The target is the transcriptional regulator MraZ from Cytophagales.

Target sequence: MSLSLTGEYDCKLDPKGRLVLPAKVKAALPDAYANQLVLVRGLEPCLVLYPRSAWDVIQARVMALDEFNEEYRQFQRNFLRGVTEVELDNIGRFLLPGSMRRYAGLEKEAIIVGLGNRCELWDPARYDDYLIKDPGEFSKLAQKFVSLSPDTPGSPALSA

Starting binder sequence: DDEVDDALAQAAVRLMRDTLGDRIEAEYFRRREGDENYYYFYYRFRGEERVYVFRDYDDLFDFMERKFGEFKRLANQ

Predicted structure:
């Protein structure tokens, strides 16, 4: 069903490395496990924060992969590595572990970006650097991905 | 669930990039048109650049994992 985490929020880390979850994000969490979140390293140099309910769905999908497939076993091991449970305190704060802060370059400020079933946590300077700054580059990427025939699964749709 | 599908496919791309470094470019993209999804896998590896489209997510994911196995074997030669 649908979590709808949205918006972009400027946040500050306190001296202990805690962030206050933005009120609109907290309000969108389901009642079950509302204080429980899961923190993972992002594909980009950011962190990703899942509500526990959203993470449970993802984890179930990963655990259902055919364990007799070597590639799937390798995927499972790497996907689940380093997953960190975090919990909101009574005023809606959660702790970012030191290793996670170092990975994402988080010091005093963070930007939290809602992306449906999850949020990304970014250092502000990295976030600005990773936004698409060249409209021509975005158009080229979109053209590569959308000019494909839907009738030919697994076929090359574009050769350079 | 589209968002769960996206999370797994993105993790597969992440693993390719982490394992192969600068030897690979890889991307996953999903486009929704109406009620239908189109799943894309892009790569550039050893001079070969390809984009594949799938209508079934499981077919896309299986293909990505098989290609990753192939890339690792070729990178060890």
């Amino acid at each position: 069903m649908s979590l709808s985490l949205t918006g972009e929020y400027d946040c500050k880390l306190d001296p202990k490395g805690r962030l206050v979850l933005p009120a609109k994000v907290k309000a969108a969490l389901p009642d079950a496990y509302a204080n429980q979140l899961v923190l993972v390293r992002g594909l980009e140099p950011c962190l990703v924060l899942y509500p526990r309910s959203a993470w449970d769905v993802i984890q179930a999908r990963v655990m259902a992969l055919d364990e007799f497939n070597e590639e799937y076993r390798q995927f499972q091991r790497n996907f689940l590595r380093g997953v960190t449970e975090v919990e909101l305190d009574n005023i809606g704060r959660f702790l970012l572990p030191g290793s996670m802060r170092r990975y994402a370059g988080l010091e005093k400020e963070a930007i939290i970006v809602g992306l449906g079933n999850r949020c990304e946590l970014w250092d502000p300077a990295r976030y600005d650097d990773y936004l698409i700054k060249d409209p021509g580059e975005f158009s080229k990427l979109a053209q590569k991905f959308v000019s494909l025939s839907p009738d030919t699964p697994g076929s090359p749709a574009l050769s350079a | 669930d589209d968002e769960v599908d996206d999370a797994l496919a993105q993790a597969a791309v992440r693993l390719m990039r982490d394992t192969l470094g600068d030897r690979i470019e890889a991307e996953y993209f999903r486009r929704r048109e109406g009620d239908e999804n189109y799943y894309y896998f892009y790569y550039r590896f050893r001079g070969e650049e390809r984009v594949y489209v799938f209508r079934d997510y499981d077919d896309l994911f299986d293909f990505m994992e098989r290609k990753f196995g192939e890339f690792k074997r070729l990178a060890n030669q």

All structures and binding outcomes here are model predictions, and experiments might show something different.

## Trial 1: V51→A

Q: Binder V51, on strand 3, rests against target F145 and L148. Would the V51→A variant bind less well than the starting design?

A: No, it is predicted to bind better, and becomes the template for further substitutions. Alanine keeps both contacts, while binder helix 1 gains contacts with target L43 and I58. The smaller side chain may let the binder settle differently.

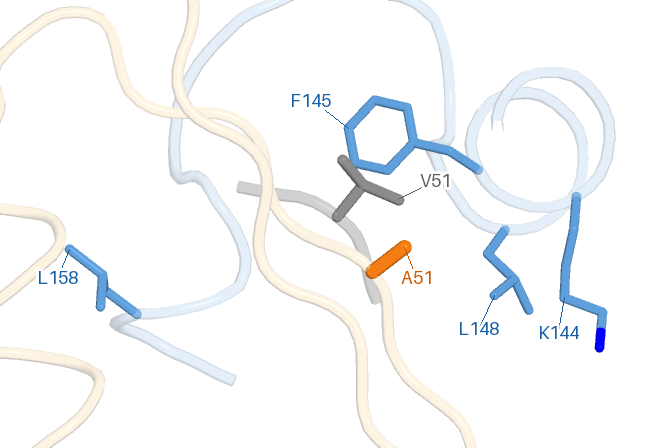
V51→A near target F145 and L148, with the old side chain gray, the new one orange and target residues blue. These views use one predicted model apiece and draw its polar contacts as dashes; the text goes by what most predictions agree on, which may be fewer bonds.

## Trial 2: E49→I

Q: Binder E49, on strand 3, forms a salt bridge with target K144 and touches L148. Could E49→I cost the binder some grip?

A: Yes, the predicted grip loosens greatly, so the template stays. The variant cannot be placed reliably on the target, leaving the cause uncertain.

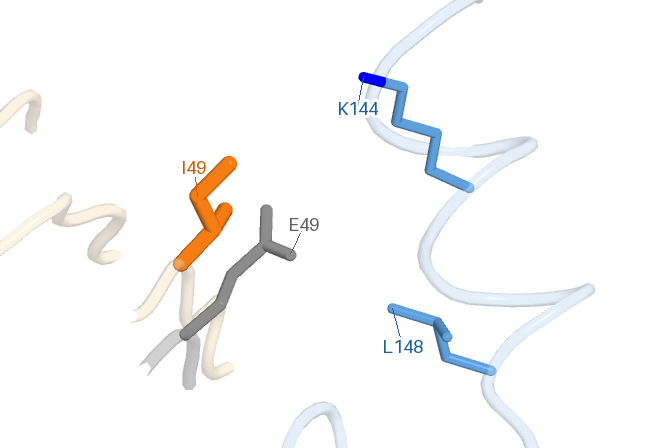
E49→I beside target K144 and L148.

## Trial 3: E49→F

Q: E49→F puts an aromatic ring in place of that same glutamate beside target K144 and L148. Is binding stronger or weaker?

A: Far weaker in the prediction, and the template keeps E49. Again no dependable binding arrangement emerges. Hydrophobic side chains may be ill suited to this spot beside a lysine.

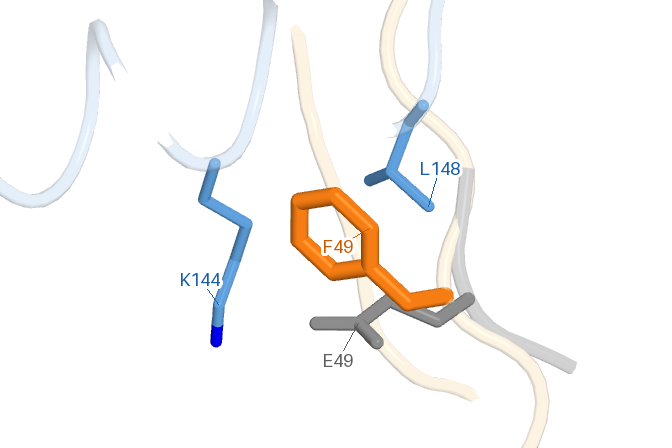
E49→F, overlaid on the template's pose, with target K144 and L148.

## Trial 4: A7→W + V53→E

Q: Binder A7, on helix 1, touches target I58. Binder V53, on strand 3, meets target F145 and P153 and shares a backbone hydrogen bond with G154. Is A7→W + V53→E expected to enhance or reduce affinity?

A: It is expected to reduce it sharply, and the pair is dropped. Tryptophan's bulk or a charge among nonpolar neighbours could be responsible, but there is no trustworthy pose and neither substitution is tested alone.

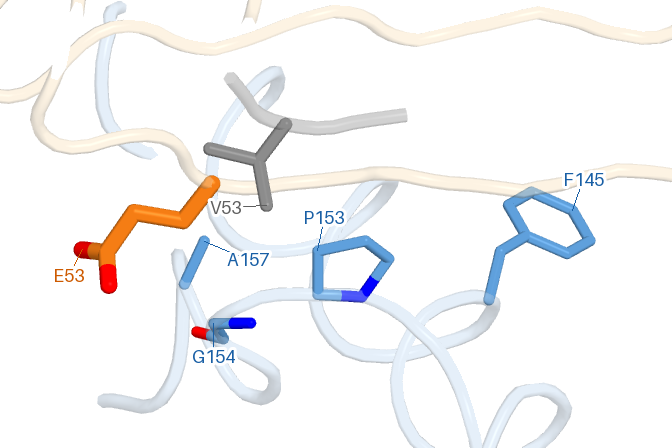
V53→E with target F145, P153 and G154.

## Trial 5: D18→N

Q: Binder D18, on helix 1, makes a salt bridge with target R41. What's the verdict on D18→N?

A: Unfavourable, with weaker predicted binding, so D18 stays. Asparagine only grazes target L43, and other helix 1 contacts with L43 and I58 disappear. Losing the charge pair probably unsettles this stretch.

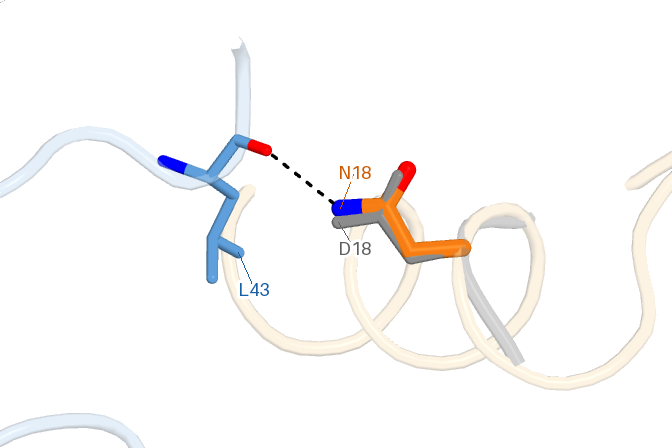
D18→N near target L43, with the template overlaid on the variant's pose.

## Trial 6: R17→K

Q: Binder R17, on helix 1, lies against target L43 and hydrogen-bonds to its backbone. Does R17→K leave the target more firmly bound?

A: No, less firmly in the model, and R17 is retained. Lysine finds no lasting partner, and helix 1 loses further contacts with target L43 and I58, despite gains at N117 and F79. Arginine's reach and hydrogen-bonding geometry may matter more than charge alone.

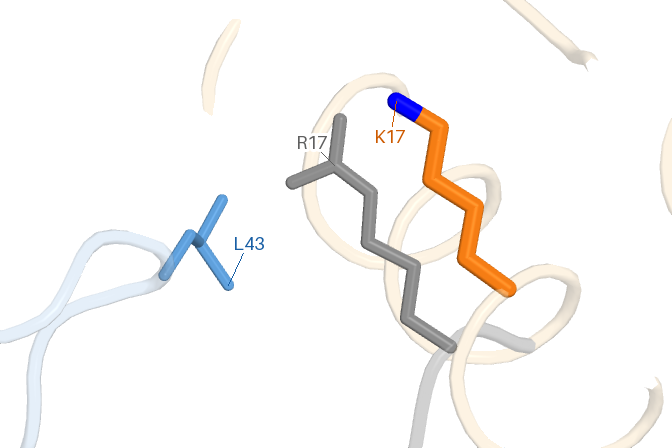
R17→K beside target L43.

## Trial 7: E65→M

Q: Binder E65, on helix 2, sits against target Y72 and F75. Would the E65→M variant bind less well than the template?

A: No, it is predicted to bind better and becomes the template. Methionine keeps both rings as neighbours and adds target E71, while binder F68 reaches target E71 and Q74. An uncharged, greasy chain plausibly suits this aromatic patch beside an acid. The gain comes even though binder R17 loses its hydrogen bond.

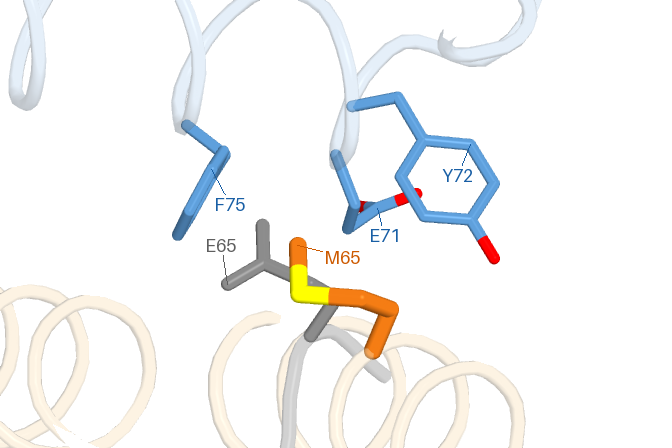
E65→M with target E71, Y72 and F75.

## Trial 8: Y42→F

Q: Binder Y42, on strand 2, contacts target K144, F145 and L148. Could Y42→F loosen the binder's hold?

A: No, the computed hold stays about as before, and the template is unchanged. Phenylalanine trades target L148 for L141 and keeps the others, suggesting that the hydroxyl is dispensable.

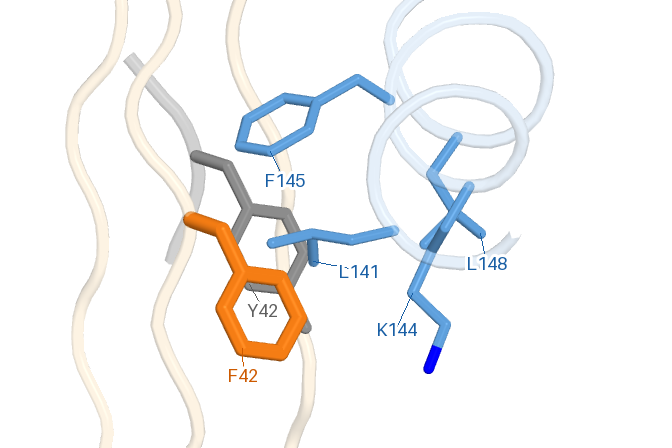
Y42→F among target L141, K144, F145 and L148.

## Trial 9: V4→E + M65→L

Q: Binder V4, on helix 1, touches target I58 and R61, while binder M65 meets target E71, Y72 and F75. Which word fits binding after V4→E + M65→L: stronger or weaker?

A: Neither; it is predicted to be about equal, and the template stands. Glutamate forms a salt bridge with target R61 and exchanges I58 for V57. Leucine preserves methionine's contacts, so it may serve similarly, though opposing effects could cancel.

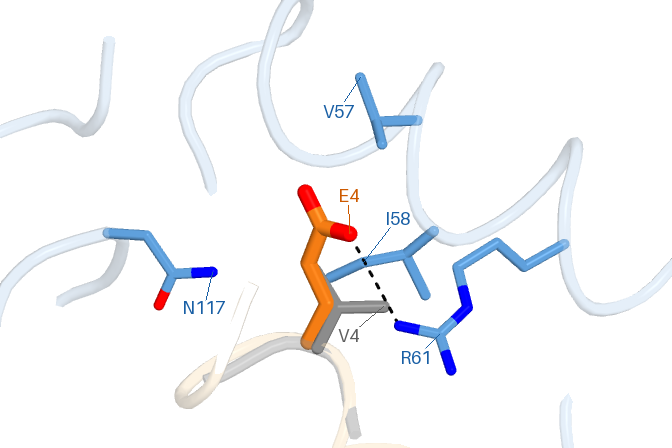
V4→E near target V57, I58 and R61.

## Trial 10: Y40→F + E49→R

Q: Binder Y40, on strand 2, leans on target F145, and binder E49 now touches only target L148. Should Y40→F + E49→R raise or lower affinity?

A: It is expected to do neither, and is not carried forward. Phenylalanine still meets target F145, while arginine has no persistent contact. This template apparently needs no acid at position 49, and may tolerate arginine because it is comfortable in water.

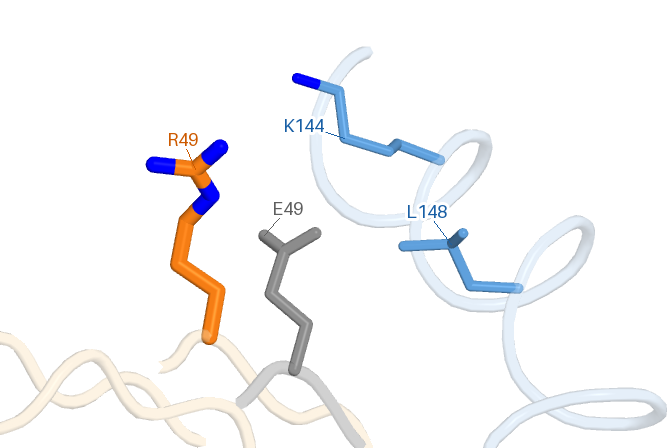
E49→R with target K144 and L148.

## Trial 11: F54→K

Q: Binder F54, on strand 3, rests on target P153. What's the verdict on F54→K?

A: Neutral: predicted binding is essentially unchanged, and F54 stays. Lysine does not engage the target steadily, so the ring's contact with proline probably contributes little.

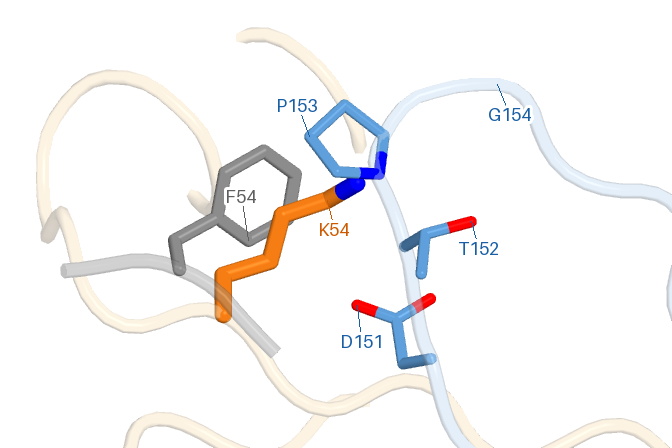
F54→K alongside target D151, T152, P153 and G154.

## Trial 12: A7→L + D62→Y

Q: Binder A7 now just brushes target Y50 and F79, and binder D62, on helix 2, hydrogen-bonds to target Y72. Is the target held more firmly after A7→L + D62→Y?

A: Yes, far more firmly in the prediction, and this becomes the template. Leucine reaches target L43, I58 and F79, while tyrosine gives up the hydrogen bond and lies against target P156. Binder E3 gains a salt bridge with target R118. Filling a hydrophobic hollow is a plausible explanation, but neither substitution can be credited alone.

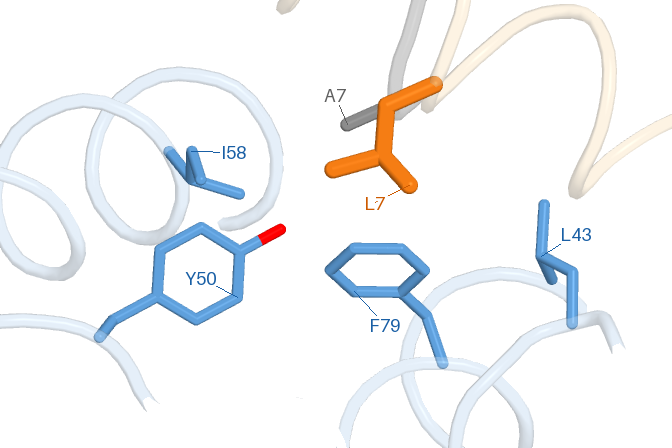
A7→L among target L43, Y50, I58 and F79.

## Trial 13: Y52→H

Q: Binder Y52, on strand 3, lies along target D151 and P153. Would the Y52→H variant bind less well?

A: No, about as well by prediction, and Y52 remains. Histidine only skims target F145, and binder R44 ends up near the like-charged target K144. The tyrosine's loop contacts seem to matter little.

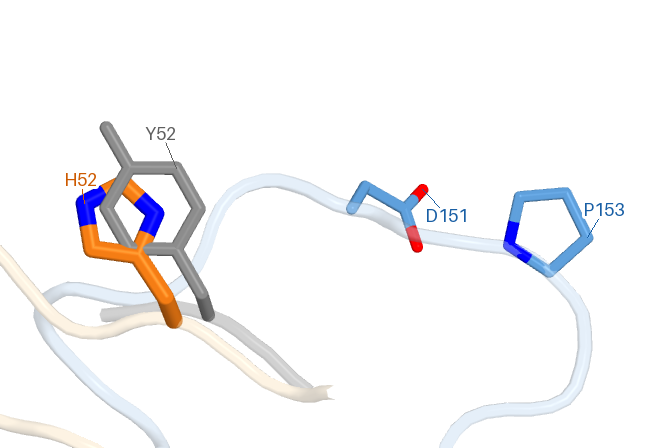
Y52→H beside target D151 and P153.

## Trial 14: F68→H

Q: Binder F68, on helix 2, presses against target E71 and Q74. Could F68→H cost some grip?

A: No, the modelled grip is much the same, and the template keeps F68. Histidine hydrogen-bonds to target Q74, perhaps offsetting the lost packing and binder T19's lost bond to that glutamine.

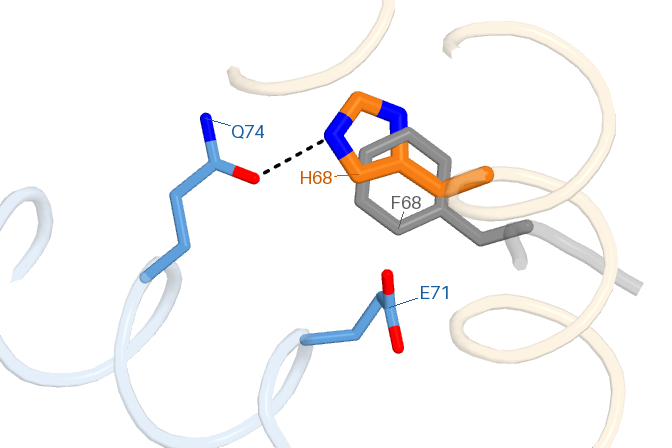
F68→H with target E71 and Q74.

## Trial 15: E3→D

Q: Binder E3, on helix 1, pairs with the charge of target R118. Does E3→D make binding stronger or weaker?

A: Neither; computed binding is about equal, and E3 stays. The shorter aspartate has no stable target partner, which suggests that the salt bridge adds little.

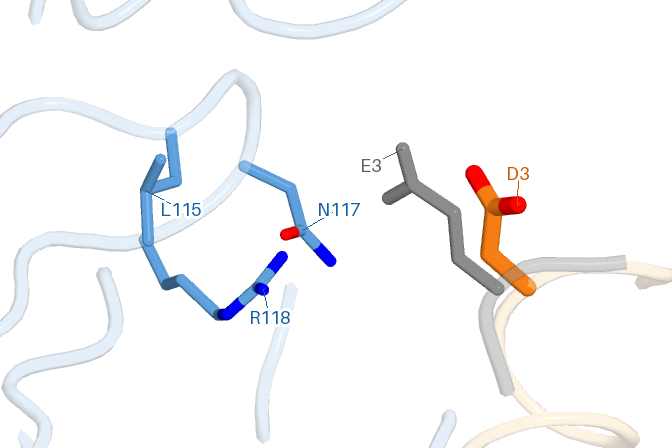
E3→D near target L115, N117 and R118.

## Trial 16: R14→Q + Y62→F

Q: Binder R14, on helix 1, hydrogen-bonds to the backbone of target L43, and binder Y62 touches target P156. Is R14→Q + Y62→F expected to enhance or reduce affinity?

A: Neither is expected, so the template stands. Glutamine makes only glancing contact with target L43, as does phenylalanine with target Y72. Both original contacts appear dispensable.

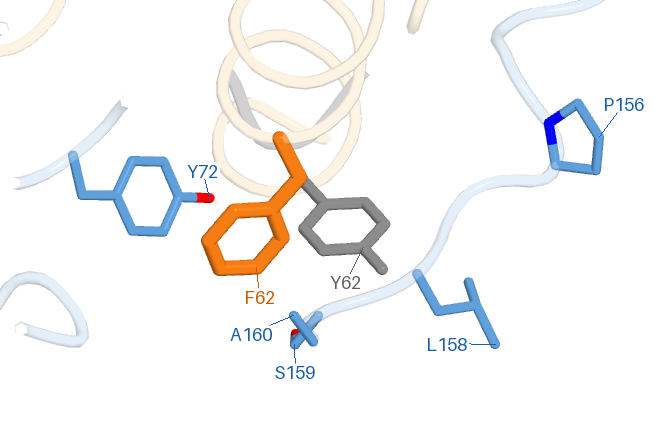
Y62→F with target Y72, P156 and L158.

## Trial 17: E3→D + R14→K

Q: Binder E3 bridges to target R118, and binder R14 bonds to target L43's backbone. Does E3→D + R14→K leave the target more firmly bound?

A: No, about as firmly in the model, and the pair is not adopted. Aspartate again lacks a steady contact, and lysine touches target L43 without the hydrogen bond. These polar links probably bear little load.

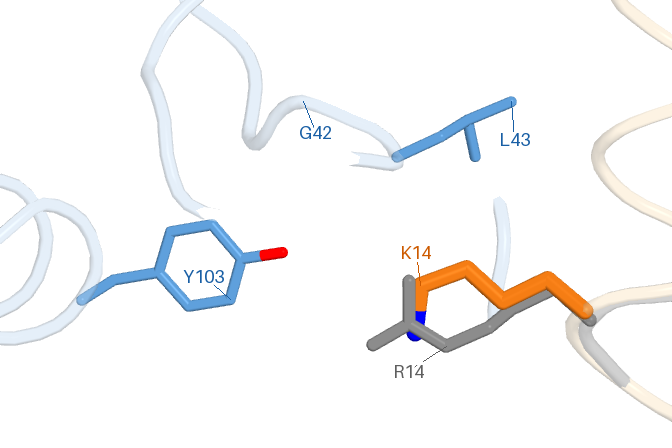
R14→K near target G42, L43 and Y103.

## What this target wants

The best-ranked design comes from trial 12 and carries A7→L + V51→A + D62→Y + E65→M. It is predicted to bind far better than the starting design.

Final binder sequence: DDEVDDLLAQAAVRLMRDTLGDRIEAEYFRRREGDENYYYFYYRFRGEERAYVFRDYDDLFYFMMRKFGEFKRLANQ

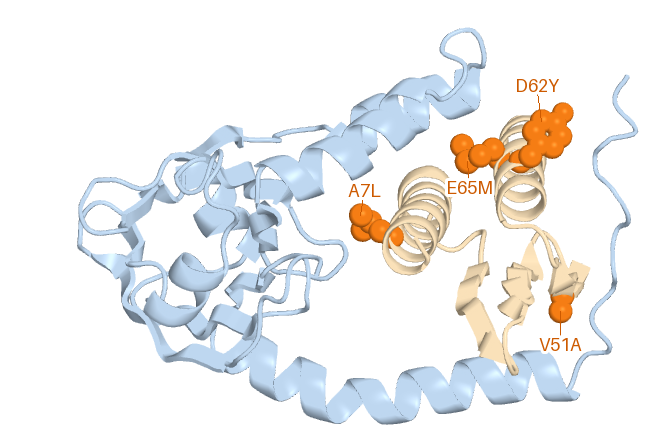
The final complex, with the target pale blue, the binder pale orange and side chains that differ from the start as orange spheres.

The predictions favor nonpolar coverage of target L43, I58, Y72, F75 and F79. Binder V4, L7, L8, A11 and L15 supply it from helix 1, and F61 and M65 from helix 2. Methionine outperforms glutamate at position 65, while the support for L7 comes jointly with Y62.

Against target F145 and L148, the predictions favor a small alanine at binder position 51, alongside aromatic rings at 40 and 42 whose hydroxyls seem optional. They also favor keeping binder R17 and D18, where conservative substitutions weaken modelled binding in an earlier template, although neither steadily contacts the target in the final complex.

Binder positions 3, 14, 52, 54 and 68 tolerate the substitutions tried. The choices to avoid, on these predictions, are isoleucine or phenylalanine at position 49, and tryptophan at 7 combined with glutamate at 53.